The target was a bacterial protein of the thioesterase superfamily.

Target sequence: MKEYDFVMEMEVRDYELDLQGIVNNAVYQNYLEHCRHKYLRAIGINFGEMHDDGMDPVVTRSEIDYIQSLRSGDLFYVGVKLSHEGRLRHVFHQEIVRLIDEAIICKAKITATVLKNGRPSPAPEFQQAAEEFRAREGVGFRV

Starting binder sequence: EPAYKLKEQRGKKIAIVYARRRSPEIDELVRELKAIGVTVLLIGDRGVSNEETIRQLRELLRALQ

Here is the predicted structure of the unmutated complex.
């Protein structure tokens, strides 16, 4: 994936490392989630308002390929692009890429459903907000 | 207000550059930074103007050369 709706840079913190000096596998999910939250806010999704309206997004499946490890002091970016599968599933396509050599660290496909009052709901505003965001200047990109 | 961050890892300079939109002027400045050995990540940011990014990248190029 070479195009993203949204990109953010991050760096490894030493307490994220395991005893072998590489980032613990569970931490990659934290990086991916942090990026998704920033992305959703950037496209105009307000989680507090959603919850007040009885709407709660829930991740139902995470598919993660761990390709290479990150180590102490590594700088990287996380990218995200939103798509869908049918009318109920919102799909976040994400990559983690190390800055110094552009190595692909991680590829992910995160599937979410929005529950409205406990029941699956299409929540078309997610895809609509993403489409509007992609149409505006000043989104995504990398080099 | 900074339109970039300059970092260094393993002797390699890395510039994280923020721009409101892609433009030929910014793309050229990014190419010039790469030509002098800087790794560049260009990120979209609606909180900065392209004019400011251009100005600061020109200053950065002058400072590195």
């Amino acid at each position: 994936m070479k195009e993203y709706d949204f990109v953010m840079e991050m760096e490894v913190r030493d307490y994220e490392l395991d005893l072998q000096g590489i980032v613990n596998n569970a931490v990659y999910q934290n990086y991916l989630e942090h990026c998704r939250h920033k992305y959703l806010r950037a496209i105009g999704i307000n989680f507090g308002e959603m919850h007040d309206d009885g709407m709660d997004p829930v991740v139902t499946r995470s598919e993660i390929d761990y390709i290479q490890s990150l180590r102490s002091g590594d700088l990287f970016y996380v990218g995200v692009k939103l798509s869908h599968e049918g009318r109920l599933r919102h799909v976040f396509h994400q990559e983690i890429v190390r800055l110094i050599d552009e190595a692909i660290i991680c590829k992910a496909k995160i599937t979410a459903t929005v529950l409205k009052n406990g029941r699956p709901s299409p929540a078309p505003e997610f895809q609509q907000a993403a489409e509007e965001f992609r149409a505006r200047e000043g989104v995504g990109f990398r080099v | 207000e900074p339109a970039y961050k300059l970092k260094e890892q393993r002797g390699k300079k890395i510039a994280i550059v923020y721009a409101r939109r892609r433009s030929p002027e910014i793309d050229e400045l990014v190419r010039e930074l790469k030509a002098i050995g800087v790794t560049v990540l260009l990120i979209g940011d609606r909180g900065v103007s392209n004019e400011e990014t251009i100005r600061q990248l020109r200053e950065l190029l002058r400072a590195l050369q």

All structures and binding outcomes described here were predicted by computer, and none was measured.

Changing the binder's Leu41 to Ala gave a mutant that ranked worse than the starting design, which remained the template. From the third strand, leucine had rested against the target's Tyr77, Leu99 and Arg142, whereas alanine only grazed Leu99 and Val143. A methyl group was probably too small to cover this largely hydrophobic patch.

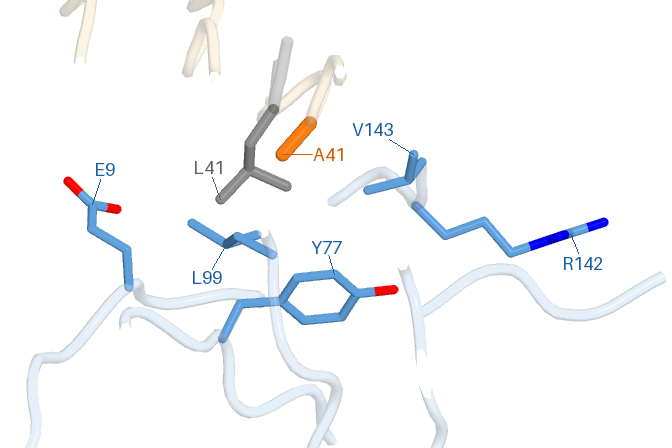
Leu41 to Ala, with the old side chain in gray, the new one in orange and target residues, including Tyr77, Leu99 and Arg142, in blue. These views use one predicted model apiece and draw its polar contacts as dashes; a bond that most other predictions lack is treated as absent in the text.

With Asp27 to Glu in the first helix and Ile43 to Val in the third strand, the binder ranked about the same, and the template was kept. Neither acid at position 27 had a steady partner. Valine preserved isoleucine's contact with the target's Val7, suggesting that a smaller branched side chain could serve there. Elsewhere, binder Arg21 lost its salt bridge to target Glu137, while binder Arg22 gained a backbone hydrogen bond to Gly138.

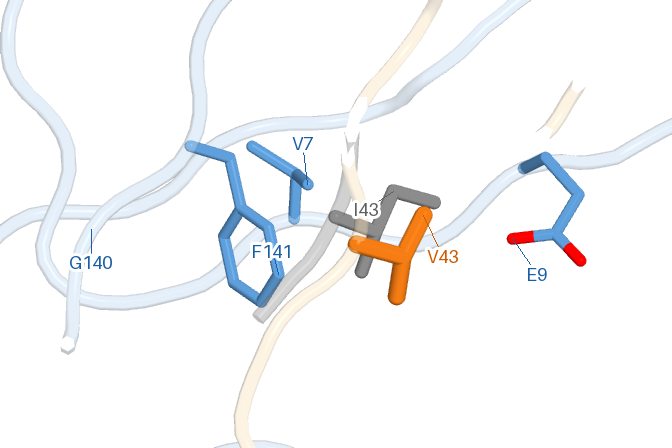
Ile43 to Val, beside the target's Val7, Glu9, Gly140 and Phe141.

A mutant combining Lys5 to Leu, Ile16 to Leu and Arg22 to Lys ranked worse. On the first strand, Leu5 could not replace lysine's salt bridge to target Glu9, and on the second, Leu16 still met Glu9 but no longer Leu99. In the following loop, Lys22 gave up arginine's contact with target Phe141 and lay near the similarly charged Arg142. Any of these could have contributed.

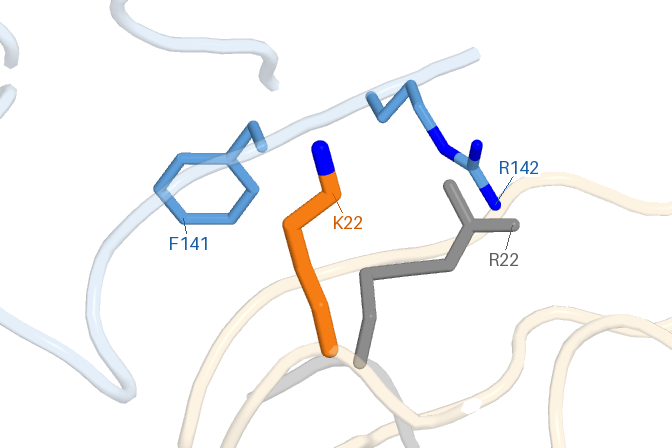
Arg22 to Lys, with the target's Phe141 and Arg142.

Tyr18 to Gln, in the second strand, left the ranking essentially unchanged and was not retained. The tyrosine's hydrogen bond to target Glu9 disappeared, and glutamine found no lasting partner. Either that bond mattered little or its loss was offset, perhaps by a new one from binder Arg46 to the backbone of target Val7.

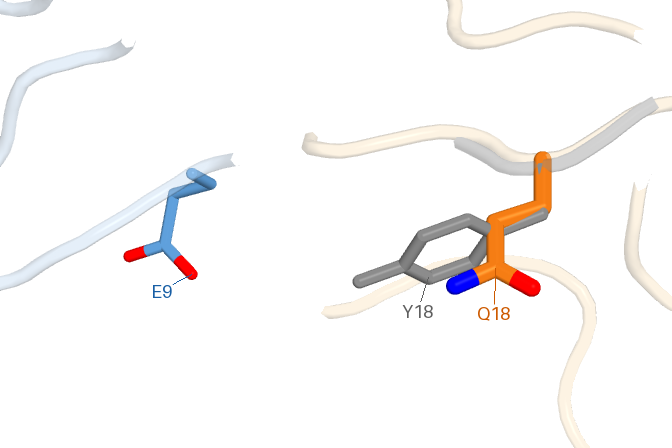
Tyr18 to Gln, opposite the target's Glu9.

Arg21 to Lys together with Gly44 to Ala ranked better, and this mutant became the template. The loop lysine surrendered arginine's salt bridge to target Glu137. On the third strand, however, where glycine had only skimmed the target, Ala44 settled against Gly140 and Phe141 and formed a backbone hydrogen bond with Gly140. Alanine is less flexible than glycine and may have steadied the strand for pairing, although neither change was tested alone.

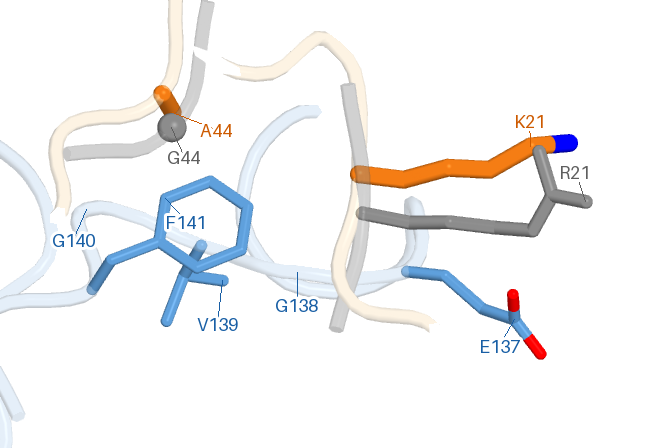
Gly44 to Ala and Arg21 to Lys, along the target segment from Glu137 to Phe141.

The Leu41 to Phe mutant ranked far worse than the new template. The ring touched the target's Leu99 and Glu102 but abandoned Tyr77 and Arg142, and the binder's Ile14 and Ile43 also lost contacts. Taken with the alanine result, this suggested a site with a narrow size preference, where extra bulk disturbed neighboring side chains.

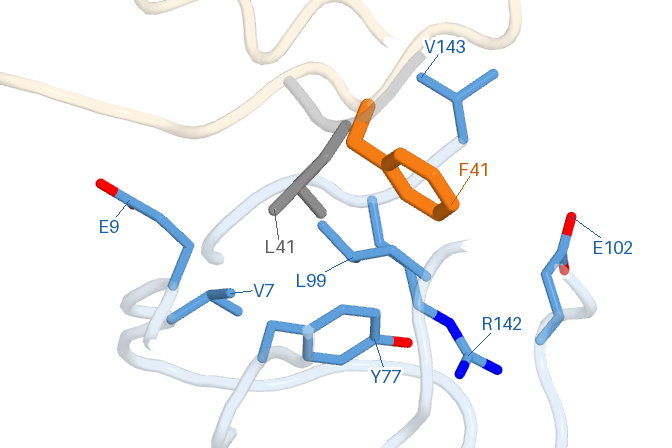
Leu41 to Phe, among target residues including Tyr77, Leu99, Glu102 and Arg142.

Pairing Arg22 to Ala with Ile43 to Tyr produced a worse ranking. Ala22 exchanged contact with target Phe141 for a backbone hydrogen bond to Gly138. Tyr43 stayed against target Val7, left Met8 and hydrogen-bonded to Glu9, while the binder's Lys5 and Tyr18 lost their bonds to that glutamate. The tyrosine may therefore have displaced existing partners of Glu9.

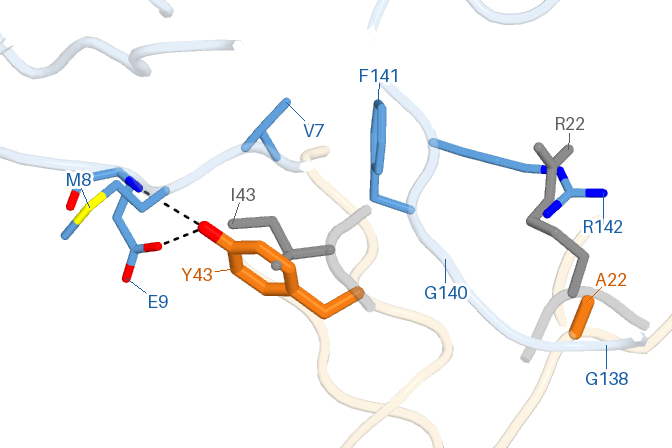
Ile43 to Tyr and Arg22 to Ala, with target residues including Val7, Glu9, Gly138 and Phe141.

When Arg20 to Lys, Arg22 to Lys and Arg46 to Lys were made together in the binder's loops, the mutant ranked worse. Position 20 remained marginal to the interface, and Lys46 had no steady contact. Lys22 still leaned on target Phe141 but came close to Arg142. Repulsion there was a possible cause, and conserving charge was evidently not enough to conserve predicted binding.

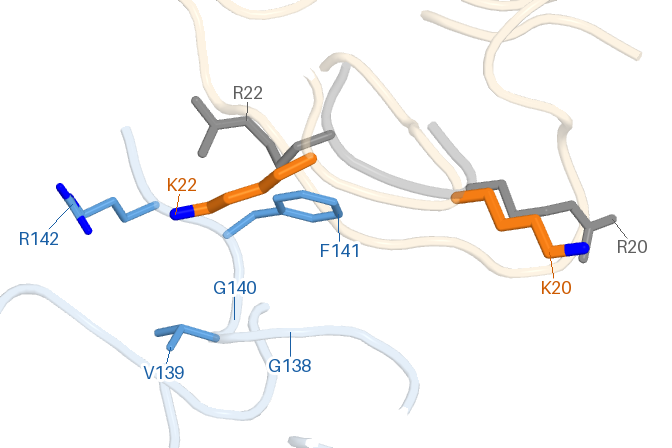
Arg22 to Lys and Arg20 to Lys, beside the target segment from Gly138 to Arg142.

Ile16 to Arg ranked far worse. Isoleucine had lain against the target's Glu9 and Leu99, and the mutant could not be placed on the target with confidence. Although Glu9 offered an opposite charge, a long, charged side chain was probably difficult to accommodate next to Leu99.

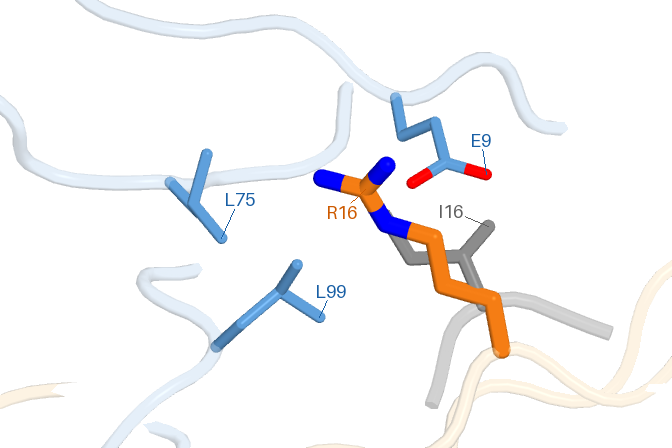
Ile16 to Arg, with the target's Glu9, Leu75 and Leu99.

The combination of Ala19 to Ser, Glu32 to Gln and Thr39 to Ala ranked better and was adopted as the template. The contacts at these positions did not explain why. Before and after, strand residue 19 only brushed target Phe141, strand residue 39 only brushed Leu99 and Ile100, and helix residue 32 had no steady partner. Elsewhere, binder Arg46 gained a salt bridge to target Glu137, which may have helped.

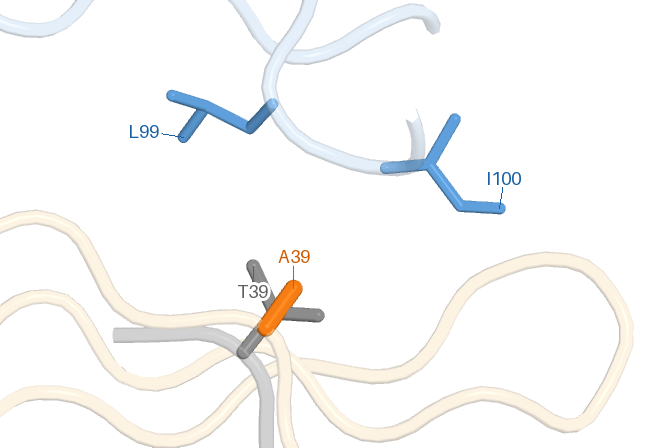
Thr39 to Ala, near the target's Leu99 and Ile100.

A worse ranking followed Tyr18 to Lys with Ile43 to Tyr. Lys18 lost tyrosine's hold on target Glu9, and Tyr43 made only glancing contacts where isoleucine had covered Val7, Met8 and Glu9. The backbone hydrogen bonds from binder Leu42 to target Arg142 and from binder Ala44 to target Gly140 also vanished, suggesting that the third strand had loosened.

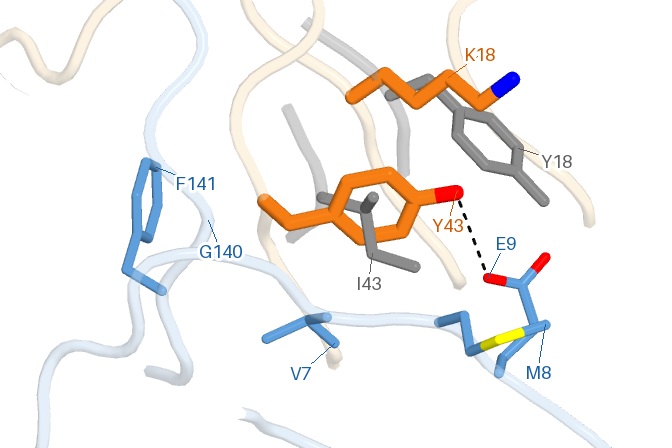
Ile43 to Tyr and Tyr18 to Lys, with the target's Val7, Met8, Glu9, Gly140 and Phe141.

The mutant carrying Gln9 to Tyr, Ile14 to Val and Arg46 to Lys ranked far worse. On the first strand, Tyr9 kept the hydrogen bond to target Asp74 and added contact with Gly73. On the second, Val14 retained target Leu99 but traded Ile100 for Leu75, and Lys46 preserved the bridge to Glu137. Binder Ile43 did lose target Val7, but these modest shifts hardly accounted for so large a fall.

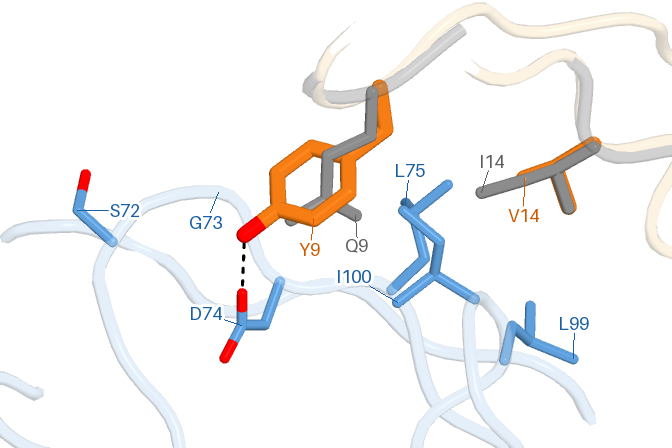
Gln9 to Tyr and Ile14 to Val, with target residues including Asp74, Leu75, Leu99 and Ile100.

With Gln9 to Asn and Arg46 to Leu, the design ranked worse. The shorter amide bonded to the backbone of target Gly73 in place of Asp74, and leucine could not maintain the salt bridge to Glu137. Binder Ile43 also slipped from target Val7 and Glu9, so the cost may have been spread across the interface.

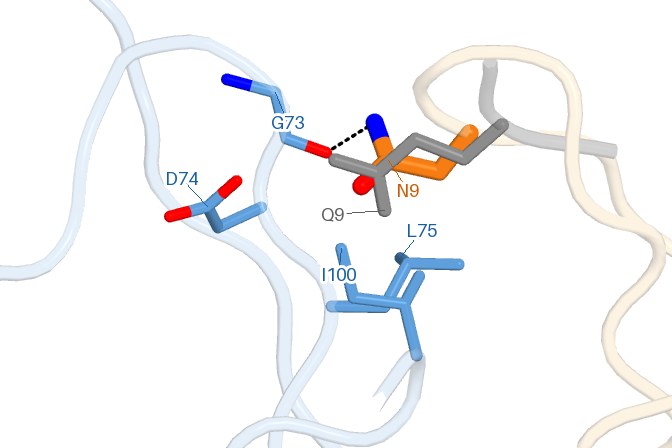
Gln9 to Asn, beside the target's Gly73, Asp74, Leu75 and Ile100.

Arg10 to Leu, Leu41 to Lys and Ala44 to Gln together ranked far worse, and no reliable binding arrangement emerged. Loop residue Arg10 had scarcely reached target Ile100, whereas Leu41 had nestled against Tyr77, Leu99 and Arg142, and Ala44 against Gly140 and Phe141. A charge in the hydrophobic patch and crowding at the paired backbones were both plausible causes.

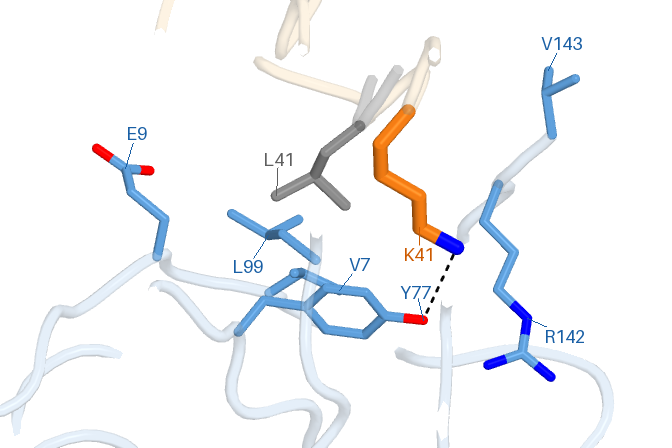
Leu41 to Lys, among target residues including Tyr77, Leu99 and Arg142.

Changing Leu41 to Ile made the binder rank worse. Isoleucine reached the same target residues, Tyr77, Leu99 and Arg142, but binder Lys7 lost its salt bridge to target Glu11, and the binder's Ile43 and Ala44 lost some packing. Moving the branch closer to the backbone may have shifted how the binder sat, implying that shape mattered here as well as size.

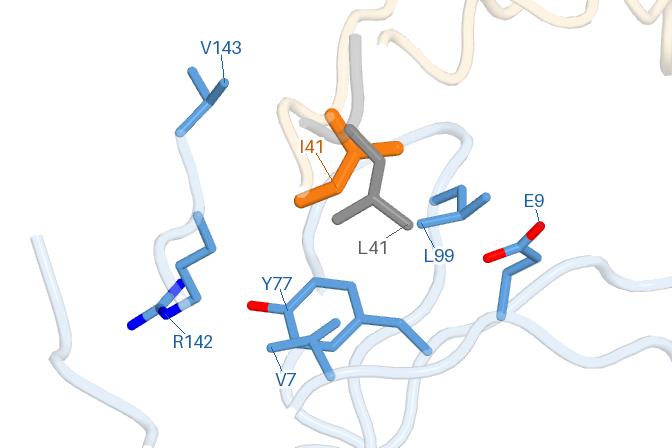
Leu41 to Ile, with target residues including Tyr77, Leu99 and Arg142.

Val30 to Ile with Ala44 to Gly ranked far worse, leaving the binder's position uncertain. Val30, in the first helix, had lightly touched target Val143, and Ala44 had paired with Gly140. Glycine may have slackened that pairing, but the starting design had also carried Gly44, so the larger helix residue or the altered background could have shared responsibility.

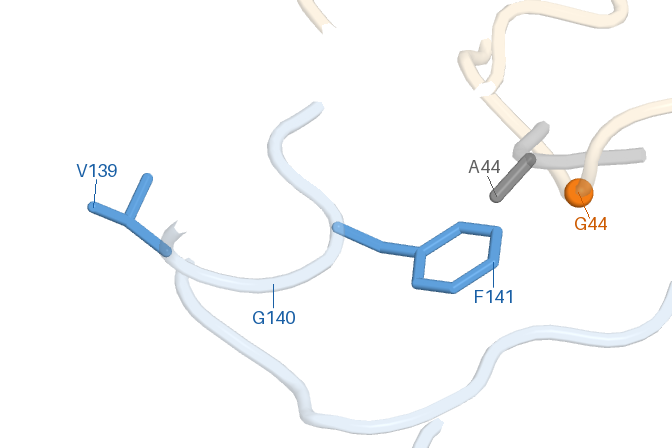
Ala44 to Gly, against the target's Val139, Gly140 and Phe141.

A mutant with Tyr18 to Phe, Ile43 to Asn and Arg46 to Met ranked far worse. Phenylalanine lacked the hydroxyl that had bonded to target Glu9, polar Asn43 retained little of isoleucine's contact with Val7 through Glu9, and neutral methionine forfeited the bridge to Glu137. The binder's Ile16, Arg22 and Leu41 lost contacts too, and the damage was probably cumulative.

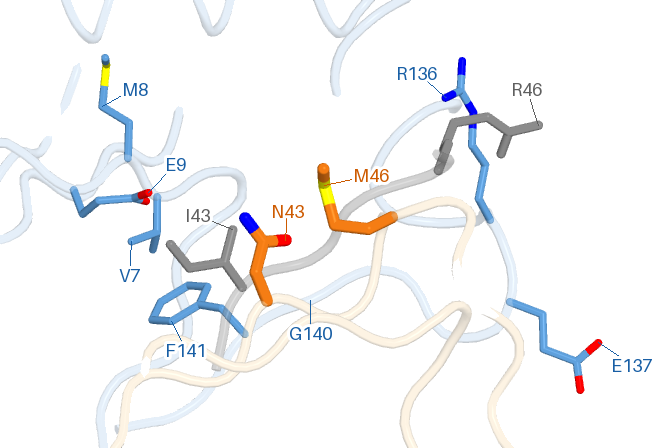
Ile43 to Asn and Arg46 to Met, with target residues including Val7, Glu9, Arg136 and Glu137.

Arg22 to Asn ranked better and became the template. Where arginine had rested on target Phe141, asparagine fitted against Gly138 and Val139, hydrogen-bonding to their backbones and to Arg142. Binder Asp27 also gained a salt bridge to Arg142. That bridge and the Gly138 backbone pairing had appeared in the Ala22 mutant too, alongside Tyr43. Here the change stood alone, and its benefit plausibly came from a short, neutral amide that could bond to the target's loop without repelling Arg142.

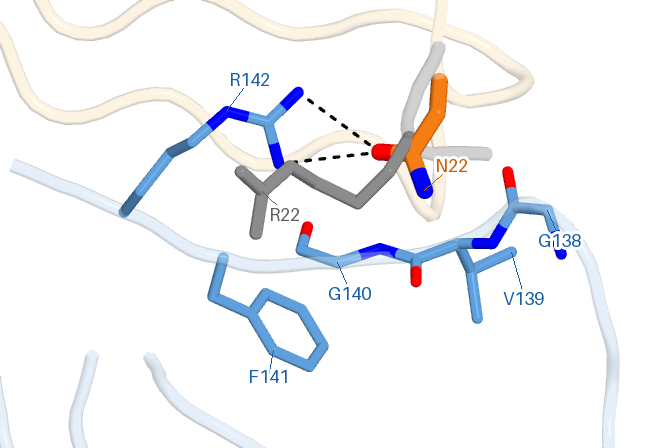
Arg22 to Asn, along the target segment from Gly138 to Arg142.

Combining Ile14 to Arg, Ile43 to Ala and Ala44 to Gln gave a far worse ranking, with no trustworthy model of the complex. In the template, Ile14 had covered the target's Leu75, Leu99 and Ile100, Ile43 had met Val7, and Ala44 had paired with Gly140. Added charge, lost hydrophobic surface and added bulk could each have disrupted these contacts.

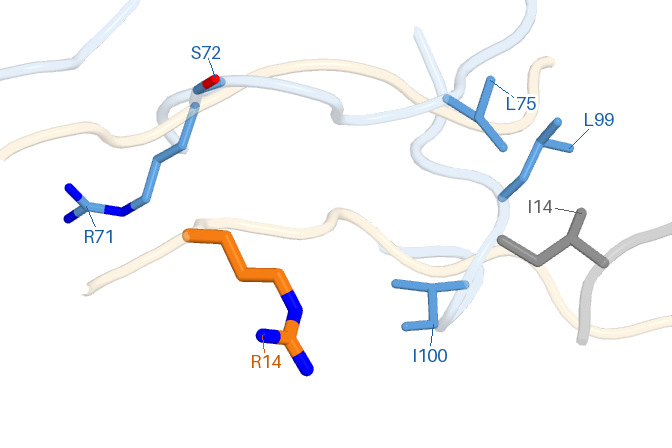
Ile14 to Arg, laid onto the template's pose, with target residues including Leu75, Leu99 and Ile100.

The best design overall was the Arg22 to Asn mutant, which also carried Ala19 to Ser, Arg21 to Lys, Glu32 to Gln, Thr39 to Ala and Gly44 to Ala. It ranked far better than the starting design, and its interface was predicted with confidence.

Final binder sequence: EPAYKLKEQRGKKIAIVYSRKNSPEIDELVRQLKAIGVAVLLIADRGVSNEETIRQLRELLRALQ

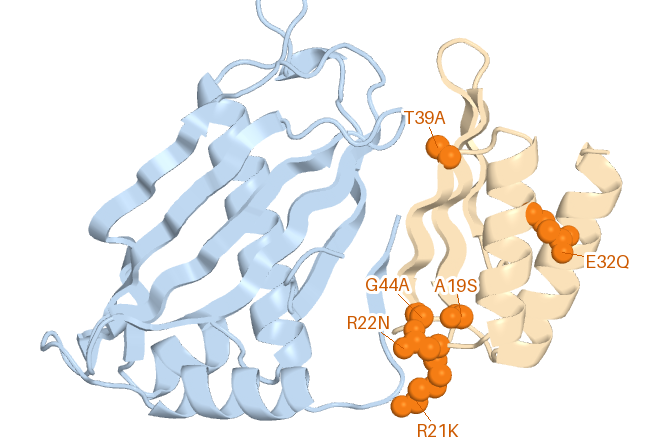
The final complex, with the target in pale blue, the binder in pale orange and side chains that differ from the start as orange spheres.

The predictions favored a binder that laid medium-sized aliphatic side chains across the target's Val7, Leu75, Tyr77, Leu99 and Ile100. Leucine was preferred at binder position 41 and isoleucine was retained at 14 and 16, while isoleucine or valine served at 43. Along the target's tail, the predictions favored backbone pairing through binder Leu42 and a small Ala44, with asparagine at 22 bonding to the loop. Around this core, the binder's Lys5, Lys7, Gln9 and Asp27 supplied polar partners for the target's Glu9, Glu11, Asp74 and Arg142, respectively, whereas the hydrogen bond from binder Tyr18 appeared dispensable.

The clearest things to avoid were arginine at binder position 16 and a smaller, aromatic or differently branched residue at 41. Lysine at 22, tyrosine or asparagine at 43, glutamine at 44, positive charge at 14 or 41 and replacement of Arg46 were also disfavored in the predictions, though only in mutants that carried other changes.